An isoleucine on one strand of our target offers a partner both a greasy side chain and a backbone free to hydrogen-bond. Around it lie more hydrophobic residues, bordered by lysines and acidic groups. The target is the KH type-2 domain of small ribosomal subunit protein uS3 from Syntrophobacter fumaroxidans, and our binder is a nanobody. Every structure and binding effect here is computed, and none is measured.

Here is the target: IRDYIKARLYHAGIAKVEIERAANKVKIRIFTARPGIVIGKKGAEIETLRRDLERKFKREILIDIQEVR

And here is the starting nanobody: EVQLVESGGGVVQPGGSLRLSCAASGFTLSLRKMYWYRQAAGIERELIASISLAGTTKYADSVKGRFTISRDNSENTMYLQMNSLRAEDTGLYYCVKLNVYTARPVPPNEDQHWGQGTLVTVSS

Co-folded model of the target and the binder:
Amino acid sequence: IRDYIKARLYHAGIAKVEIERAANKVKIRIFTARPGIVIGKKGAEIETLRRDLERKFKREILIDIQEVR
Amino acid sequence: EVQLVESGGGVVQPGGSLRLSCAASGFTLSLRKMYWYRQAAGIERELIASISLAGTTKYADSVKGRFTISRDNSENTMYLQMNSLRAEDTGLYYCVKLNVYTARPVPPNEDQHWGQGTLVTVSS
Repeated sequence: IRDYIKARLYHAGIAKVEIERAANKVKIRIFTARPGIVIGKKGAEIETLRRDLERKFKREILIDIQEVR
Repeated sequence: EVQLVESGGGVVQPGGSLRLSCAASGFTLSLRKMYWYRQAAGIERELIASISLAGTTKYADSVKGRFTISRDNSENTMYLQMNSLRAEDTGLYYCVKLNVYTARPVPPNEDQHWGQGTLVTVSS
């Protein structure tokens, strides 16, 4: 999961990826200086990422974006 | 740090109007799904309005047509315009930030950040 996210979001300058697993959920905390790039206009990019992760790993995905400065 | 500061509450007569404000800091408000909740004495918190990243708004049936959620991205502030107020609208109104991006509803007090609330009293 971590390597896929780093490769997918390389252009957004990901500083750190933390992964939490609980029951049937995976919470992914992504630290970035460019949250707007990761999230995209009207959230289009982050929704695409979340959907792709759910399909690929077959688990409910929650994504937490943390801005770093 | 994330902070949500509500203001604009007060005492108003039935049929009156109030506009609540929620000043956000520590995050970009337009990049998050935001909510207004309210709590009357002795009752569980009620979700009354939401606004998505795309600007899509939703309302509880109890407030549809009377309340309007909006935001001003340049001020990093969310608003709740409350018209035609009724006694049952009395309560503590909270501004709430959803901390995660998810397809499913998040239960209250999970992955959410809550403000301190602003009191609205509707009385004659």

Numbering runs sequentially along each chain, without an antibody scheme. At the start, the binder's CDR3 lies against the strand carrying that isoleucine, Ile63, while CDR1 meets target Ile39 and CDR2 meets target Lys42. Each variant is compared with its parent, the best design so far.

We begin in CDR3, with arginines in place of Tyr101 and Thr102. The tyrosine nestles among target Ile39, Ile46, Ile63 and Ile65 and shares a backbone hydrogen bond with Ile63; the threonine rests on target Leu62. The result is a predicted loss. No reliable pose emerges, perhaps because charges suit this greasy surface poorly.

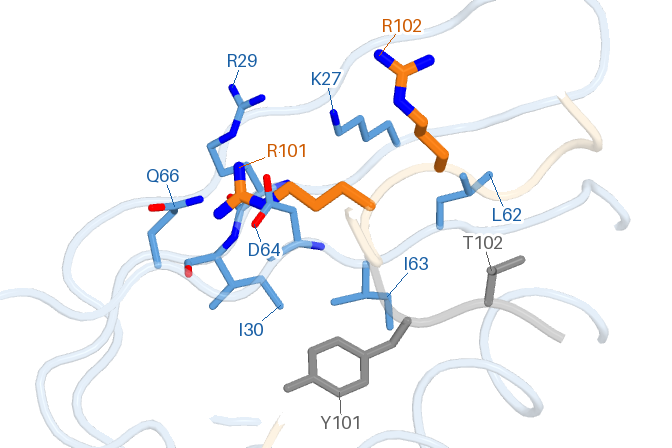
Arginines in place of Tyr101 and Thr102, overlaid on the parent's pose, with old side chains gray, new ones orange, and target residues including Leu62 and Ile63 blue. The close-ups each come from a single predicted structure, whose polar contacts are dashed; the discussion ignores those that don't recur across predictions.

Now take aspartate in place of Pro108 and leucine in place of Gln112, two CDR3 residues with no steady target contact. This variant is predicted to bind far more tightly and becomes the parent. Asp108 forms a salt bridge with target Lys25, as does binder Glu110, although binder Arg104 now brings a like charge nearby. Leu112 makes no lasting contact. The salt bridges are a plausible cause, but neither swap is tested alone.

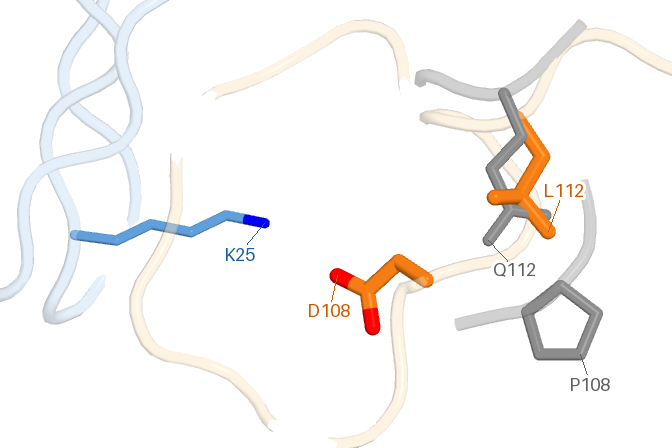
Aspartate in place of Pro108 and leucine in place of Gln112, with target Lys25 and the old binder overlaid on the new pose.

What about aspartate in place of Tyr101, the ring among the target's isoleucines? It is predicted to be severely damaging, and the binder has no convincing placement. The likely trouble is trading a broad ring for a small charged group that is costly to bury.

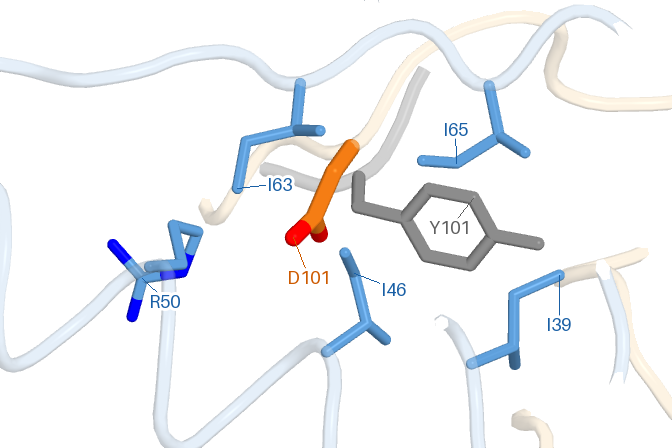
Aspartate in place of Tyr101, overlaid on the parent's pose, with target Ile39, Ile46, Ile63 and Ile65.

Next come lysine in place of CDR2's Leu53, which leans on target Lys42, and isoleucine in place of CDR3's Val100, which touches target Leu62. The predicted loss is large, and the pose is uncertain. Repulsion between lysines or crowding at the strand could be responsible.

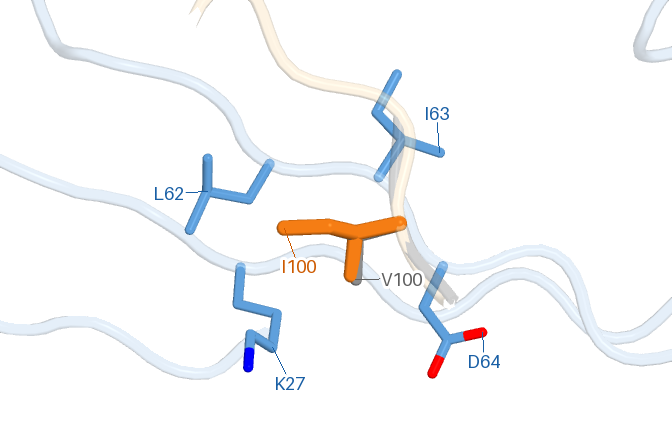
Isoleucine in place of Val100, with target Lys27, Leu62, Ile63 and Asp64.

Consider glutamate in place of Thr102, another neighbor of target Leu62. This is expected to hurt badly. Without a dependable pose, we can only suspect that an acid sits poorly beside that leucine and the target's Glu60.

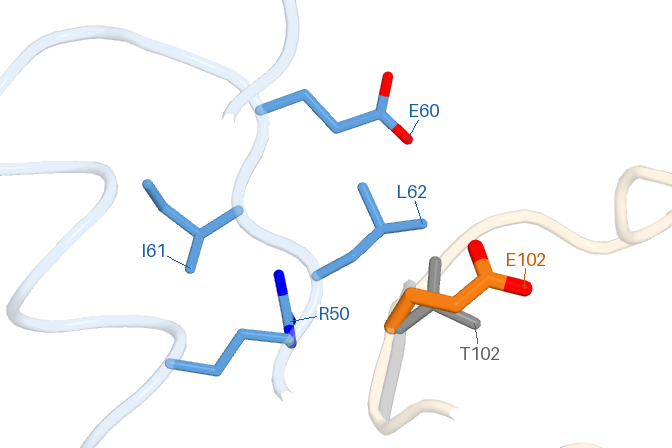
Glutamate in place of Thr102, with target Arg50, Glu60, Ile61 and Leu62.

Over in CDR1, we have tryptophan in place of Leu31, which contacts target Ile39. The swap is predicted to be advantageous and is carried forward. Trp31 keeps that contact and extends to target Pro35 and Gly36, so a longer side chain may suit this helical surface.

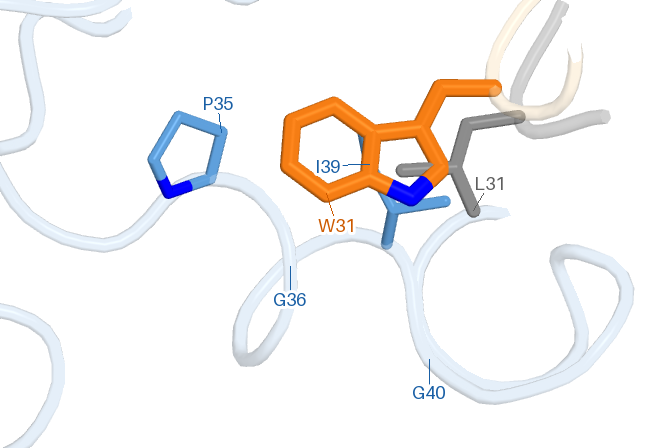
Tryptophan in place of Leu31, with target Pro35, Gly36 and Ile39.

The next variant has tyrosine in place of Trp31, on that helix, and serine in place of CDR3's Arg104, which lies against target Glu60 in a salt bridge. It is predicted to bind more weakly. Tyr31 touches the same residues as tryptophan, but Ser104 only grazes Glu60, and binder Glu110 loses its bridge to target Lys25. That points toward the lost charge pairs without clearing the tyrosine.

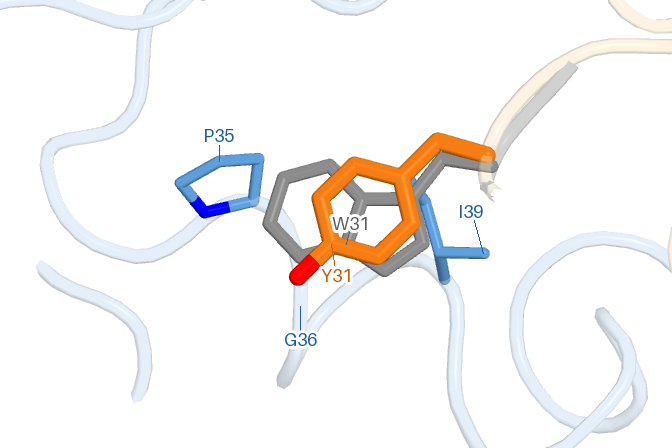
Tyrosine in place of Trp31, with target Pro35, Gly36 and Ile39.

Now picture tryptophans in place of Leu53 and Asn99. The leucine sits against the target's loop at Lys42 and Gly43, while the asparagine, in CDR3, just brushes target Ile63 and Asp64. The pair is predicted to be very harmful. No clear pose is found, possibly because one or both rings lack room.

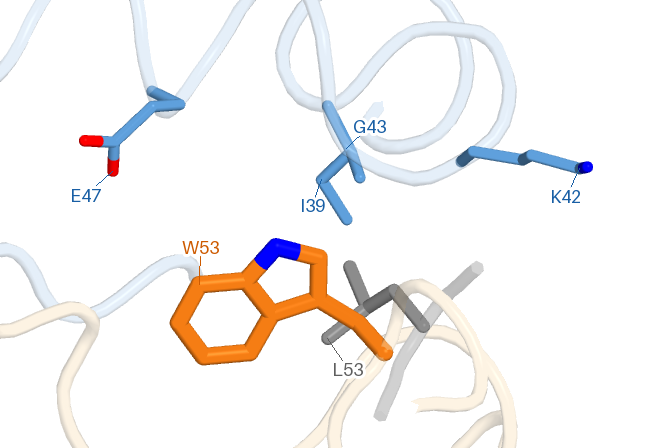
Tryptophan in place of Leu53, with target Ile39, Lys42, Gly43 and Glu47.

Back in CDR3, serines go in place of Pro107, which has no steady contact, and Asp108, the partner of target Lys25. We get a large predicted loss. Neither serine engages the target, and both bridges to Lys25 vanish. Binder Leu53 also leaves target Lys42, and binder Thr102 leaves target Leu62. Losing the charge, the proline's stiffness or both may unsettle the loop.

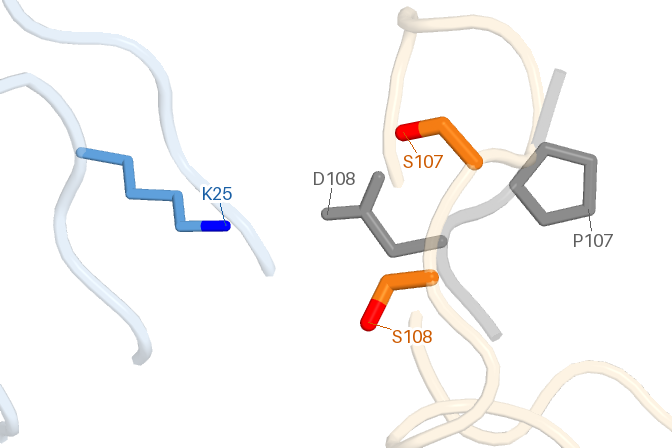
Serines in place of Pro107 and Asp108, with target Lys25.

Near the ends of CDR3, we have alanine in place of Leu98, which makes no lasting target contact, and tyrosine in place of Asp111, which forms a salt bridge with target Lys27. This is a predicted gain, giving us a new parent. Tyr111 lies against target Lys27 and Leu62. Meanwhile, binder Leu53 and Ala54 release target Lys42, and binder Thr102 releases Leu62. A ring covering the leucine and the lysine's hydrocarbon stem may outweigh the lost bridge, though the alanine could contribute too.

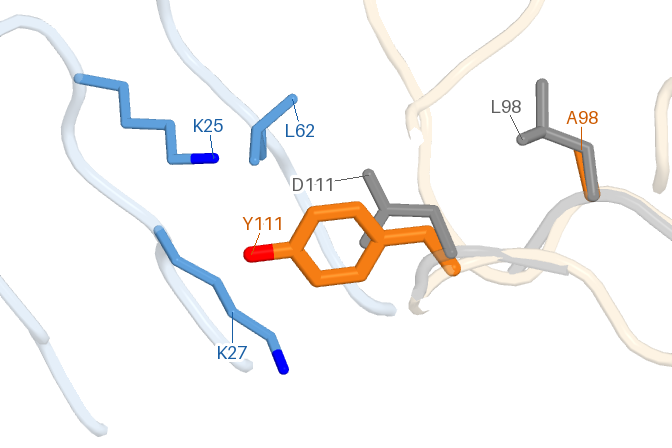
Tyrosine in place of Asp111 and alanine in place of Leu98, with target Lys25, Lys27 and Leu62.

What happens with arginine in place of Trp31, which covers target Pro35, Gly36 and Ile39? It is predicted to be tolerated, with about no change, so the parent stays. Arg31 keeps only Ile39, while binder Ala54 regains target Lys42. The ring's wider coverage seems dispensable; perhaps arginine's long stem and the recovered contact compensate.

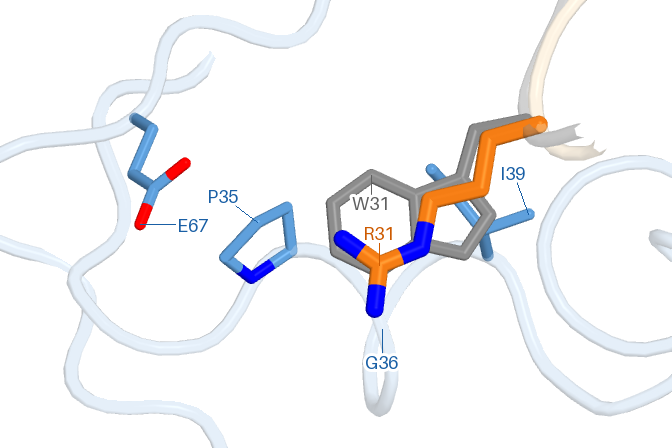
Arginine in place of Trp31, with target Pro35, Gly36, Ile39 and Glu67.

Then we have asparagine in place of that same Trp31, with glutamine in place of CDR3's Ala103, which scarcely reaches target Arg50. Together they are expected to hurt. Asn31 contacts only target Ile39, and Gln103 skims target Arg50 and Glu54. A short polar residue may cover the helix poorly, but the glutamine could share the blame.

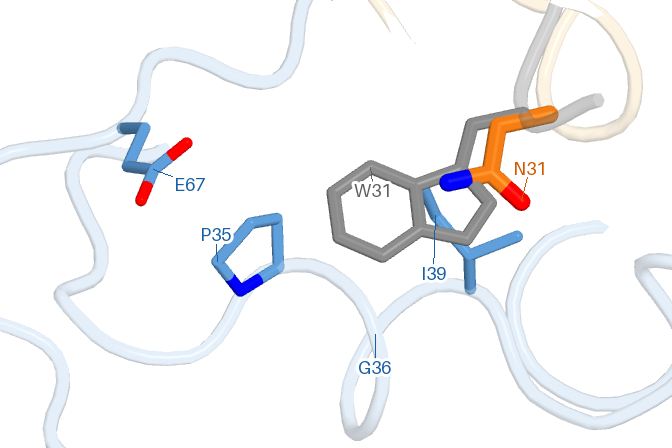
Asparagine in place of Trp31, with target Pro35, Gly36, Ile39 and Glu67.

Take tryptophan in place of Ala103, again replacing that faint touch on target Arg50. This variant is predicted to bind more weakly. Yet Trp103 presses against target Glu60 and hydrogen-bonds to it, and binder Ala54 returns to target Lys42. The contacts do not explain this result.

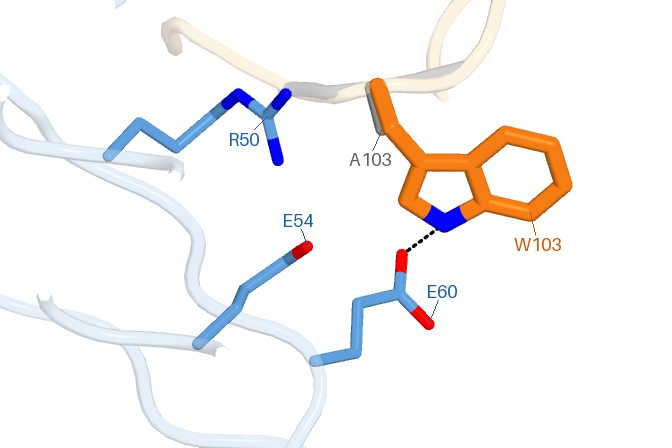
Tryptophan in place of Ala103, with target Arg50, Glu54 and Glu60.

Another variant puts methionine in place of Val100, on target Leu62, and lysine in place of Arg104, paired with target Glu60. It is predicted to be highly damaging. Met100 spreads across target Lys27, Leu62, Ile63 and Asp64, binder Arg32 gains a bridge to Asp64, and binder Ala54 meets target Lys42. Lys104, however, hardly reaches Glu60. Arginine's reach and shape may matter beyond its charge, or methionine may disturb the fit.

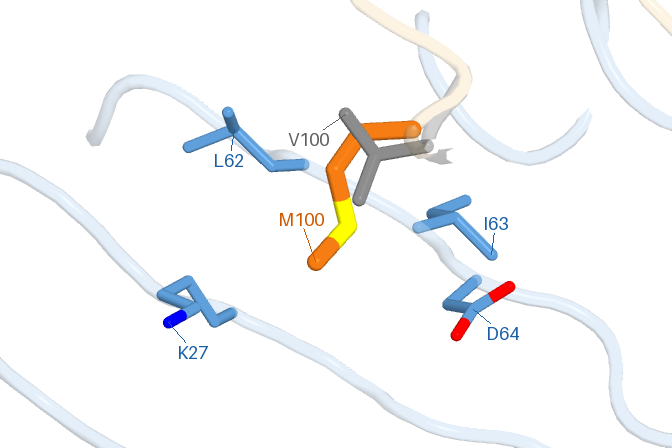
Methionine in place of Val100, with target Lys27, Leu62, Ile63 and Asp64.

Now consider histidine in place of Leu53, which rests on target Gly43, and phenylalanine in place of Tyr101, in the isoleucine cluster. The outcome is a predicted loss. Both positions keep their contacts, including the backbone hydrogen bond, so we cannot tell whether the missing hydroxyl or the more polar histidine is at fault.

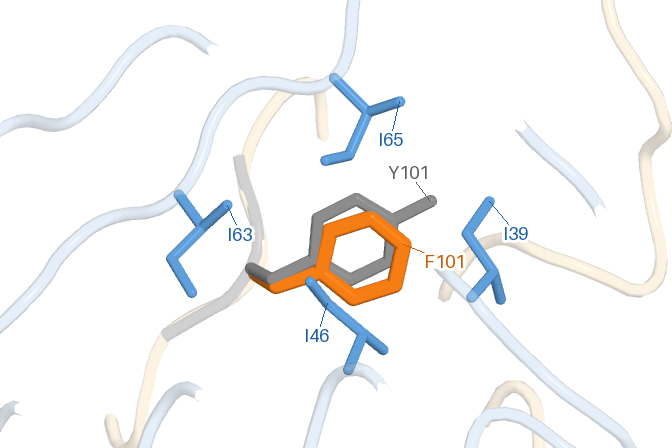
Phenylalanine in place of Tyr101, with target Ile39, Ile46, Ile63 and Ile65.

How about leucine in place of Val100, against target Leu62? The swap is predicted to be harmful. Leu100 keeps Leu62 and adds target Asp64, but binder Tyr111 comes off target Lys27, and binder Arg104 sits close to the like charge of target Lys25. Extra bulk here probably displaces its neighbors, which would also fit the isoleucine and methionine variants.

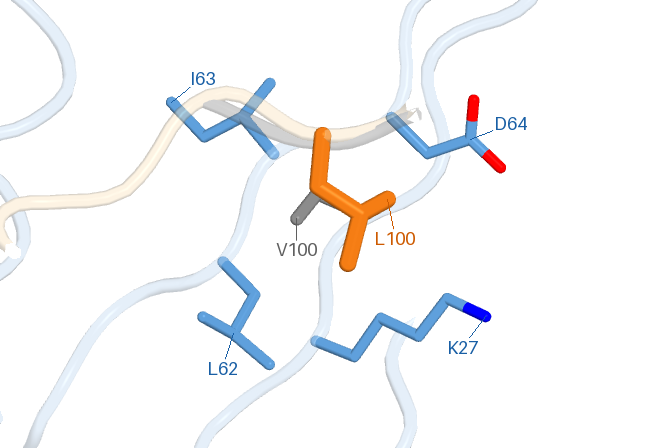
Leucine in place of Val100, with target Lys27, Leu62, Ile63 and Asp64.

The best design therefore carries Trp31, Ala98, Asp108, Tyr111 and Leu112. It is predicted to bind far more tightly than the start, with a confidently modelled interface.

Here is its sequence: EVQLVESGGGVVQPGGSLRLSCAASGFTLSWRKMYWYRQAAGIERELIASISLAGTTKYADSVKGRFTISRDNSENTMYLQMNSLRAEDTGLYYCVKANVYTARPVPDNEYLHWGQGTLVTVSS

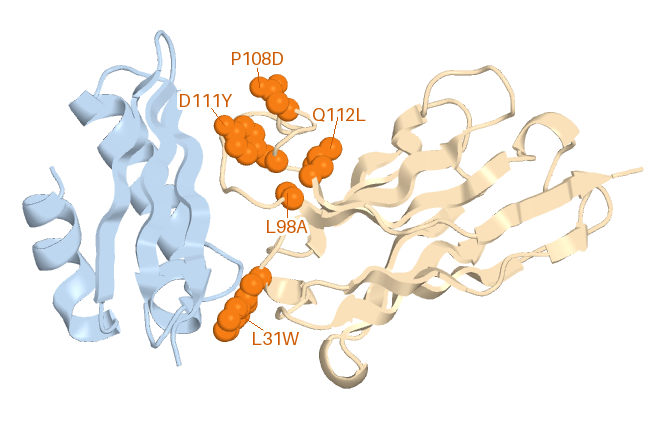
The whole final complex, with the target pale blue, the binder pale orange and side chains that differ from the start as orange spheres.

So what does this target want? The predictions favor a tyrosine at binder position 101, set among the target's isoleucines and backbone-paired with Ile63, with a compact valine at 100 on target Leu62. At 31 they favor a large side chain over target Ile39, with tryptophan and arginine about equal. Binder Arg32 bonds to the backbone of target Ile65, though no swap tests it.

On the evidence of paired swaps, they also favor binder Arg104 against target Glu60, Asp108 against target Lys25, Tyr111 across target Lys27 and Leu62, and Leu53 beside target Gly43. They argue against charge at binder positions 101 and 102, extra bulk at 100 or 103, and shortening Arg104, even when a variant gains contacts along the way.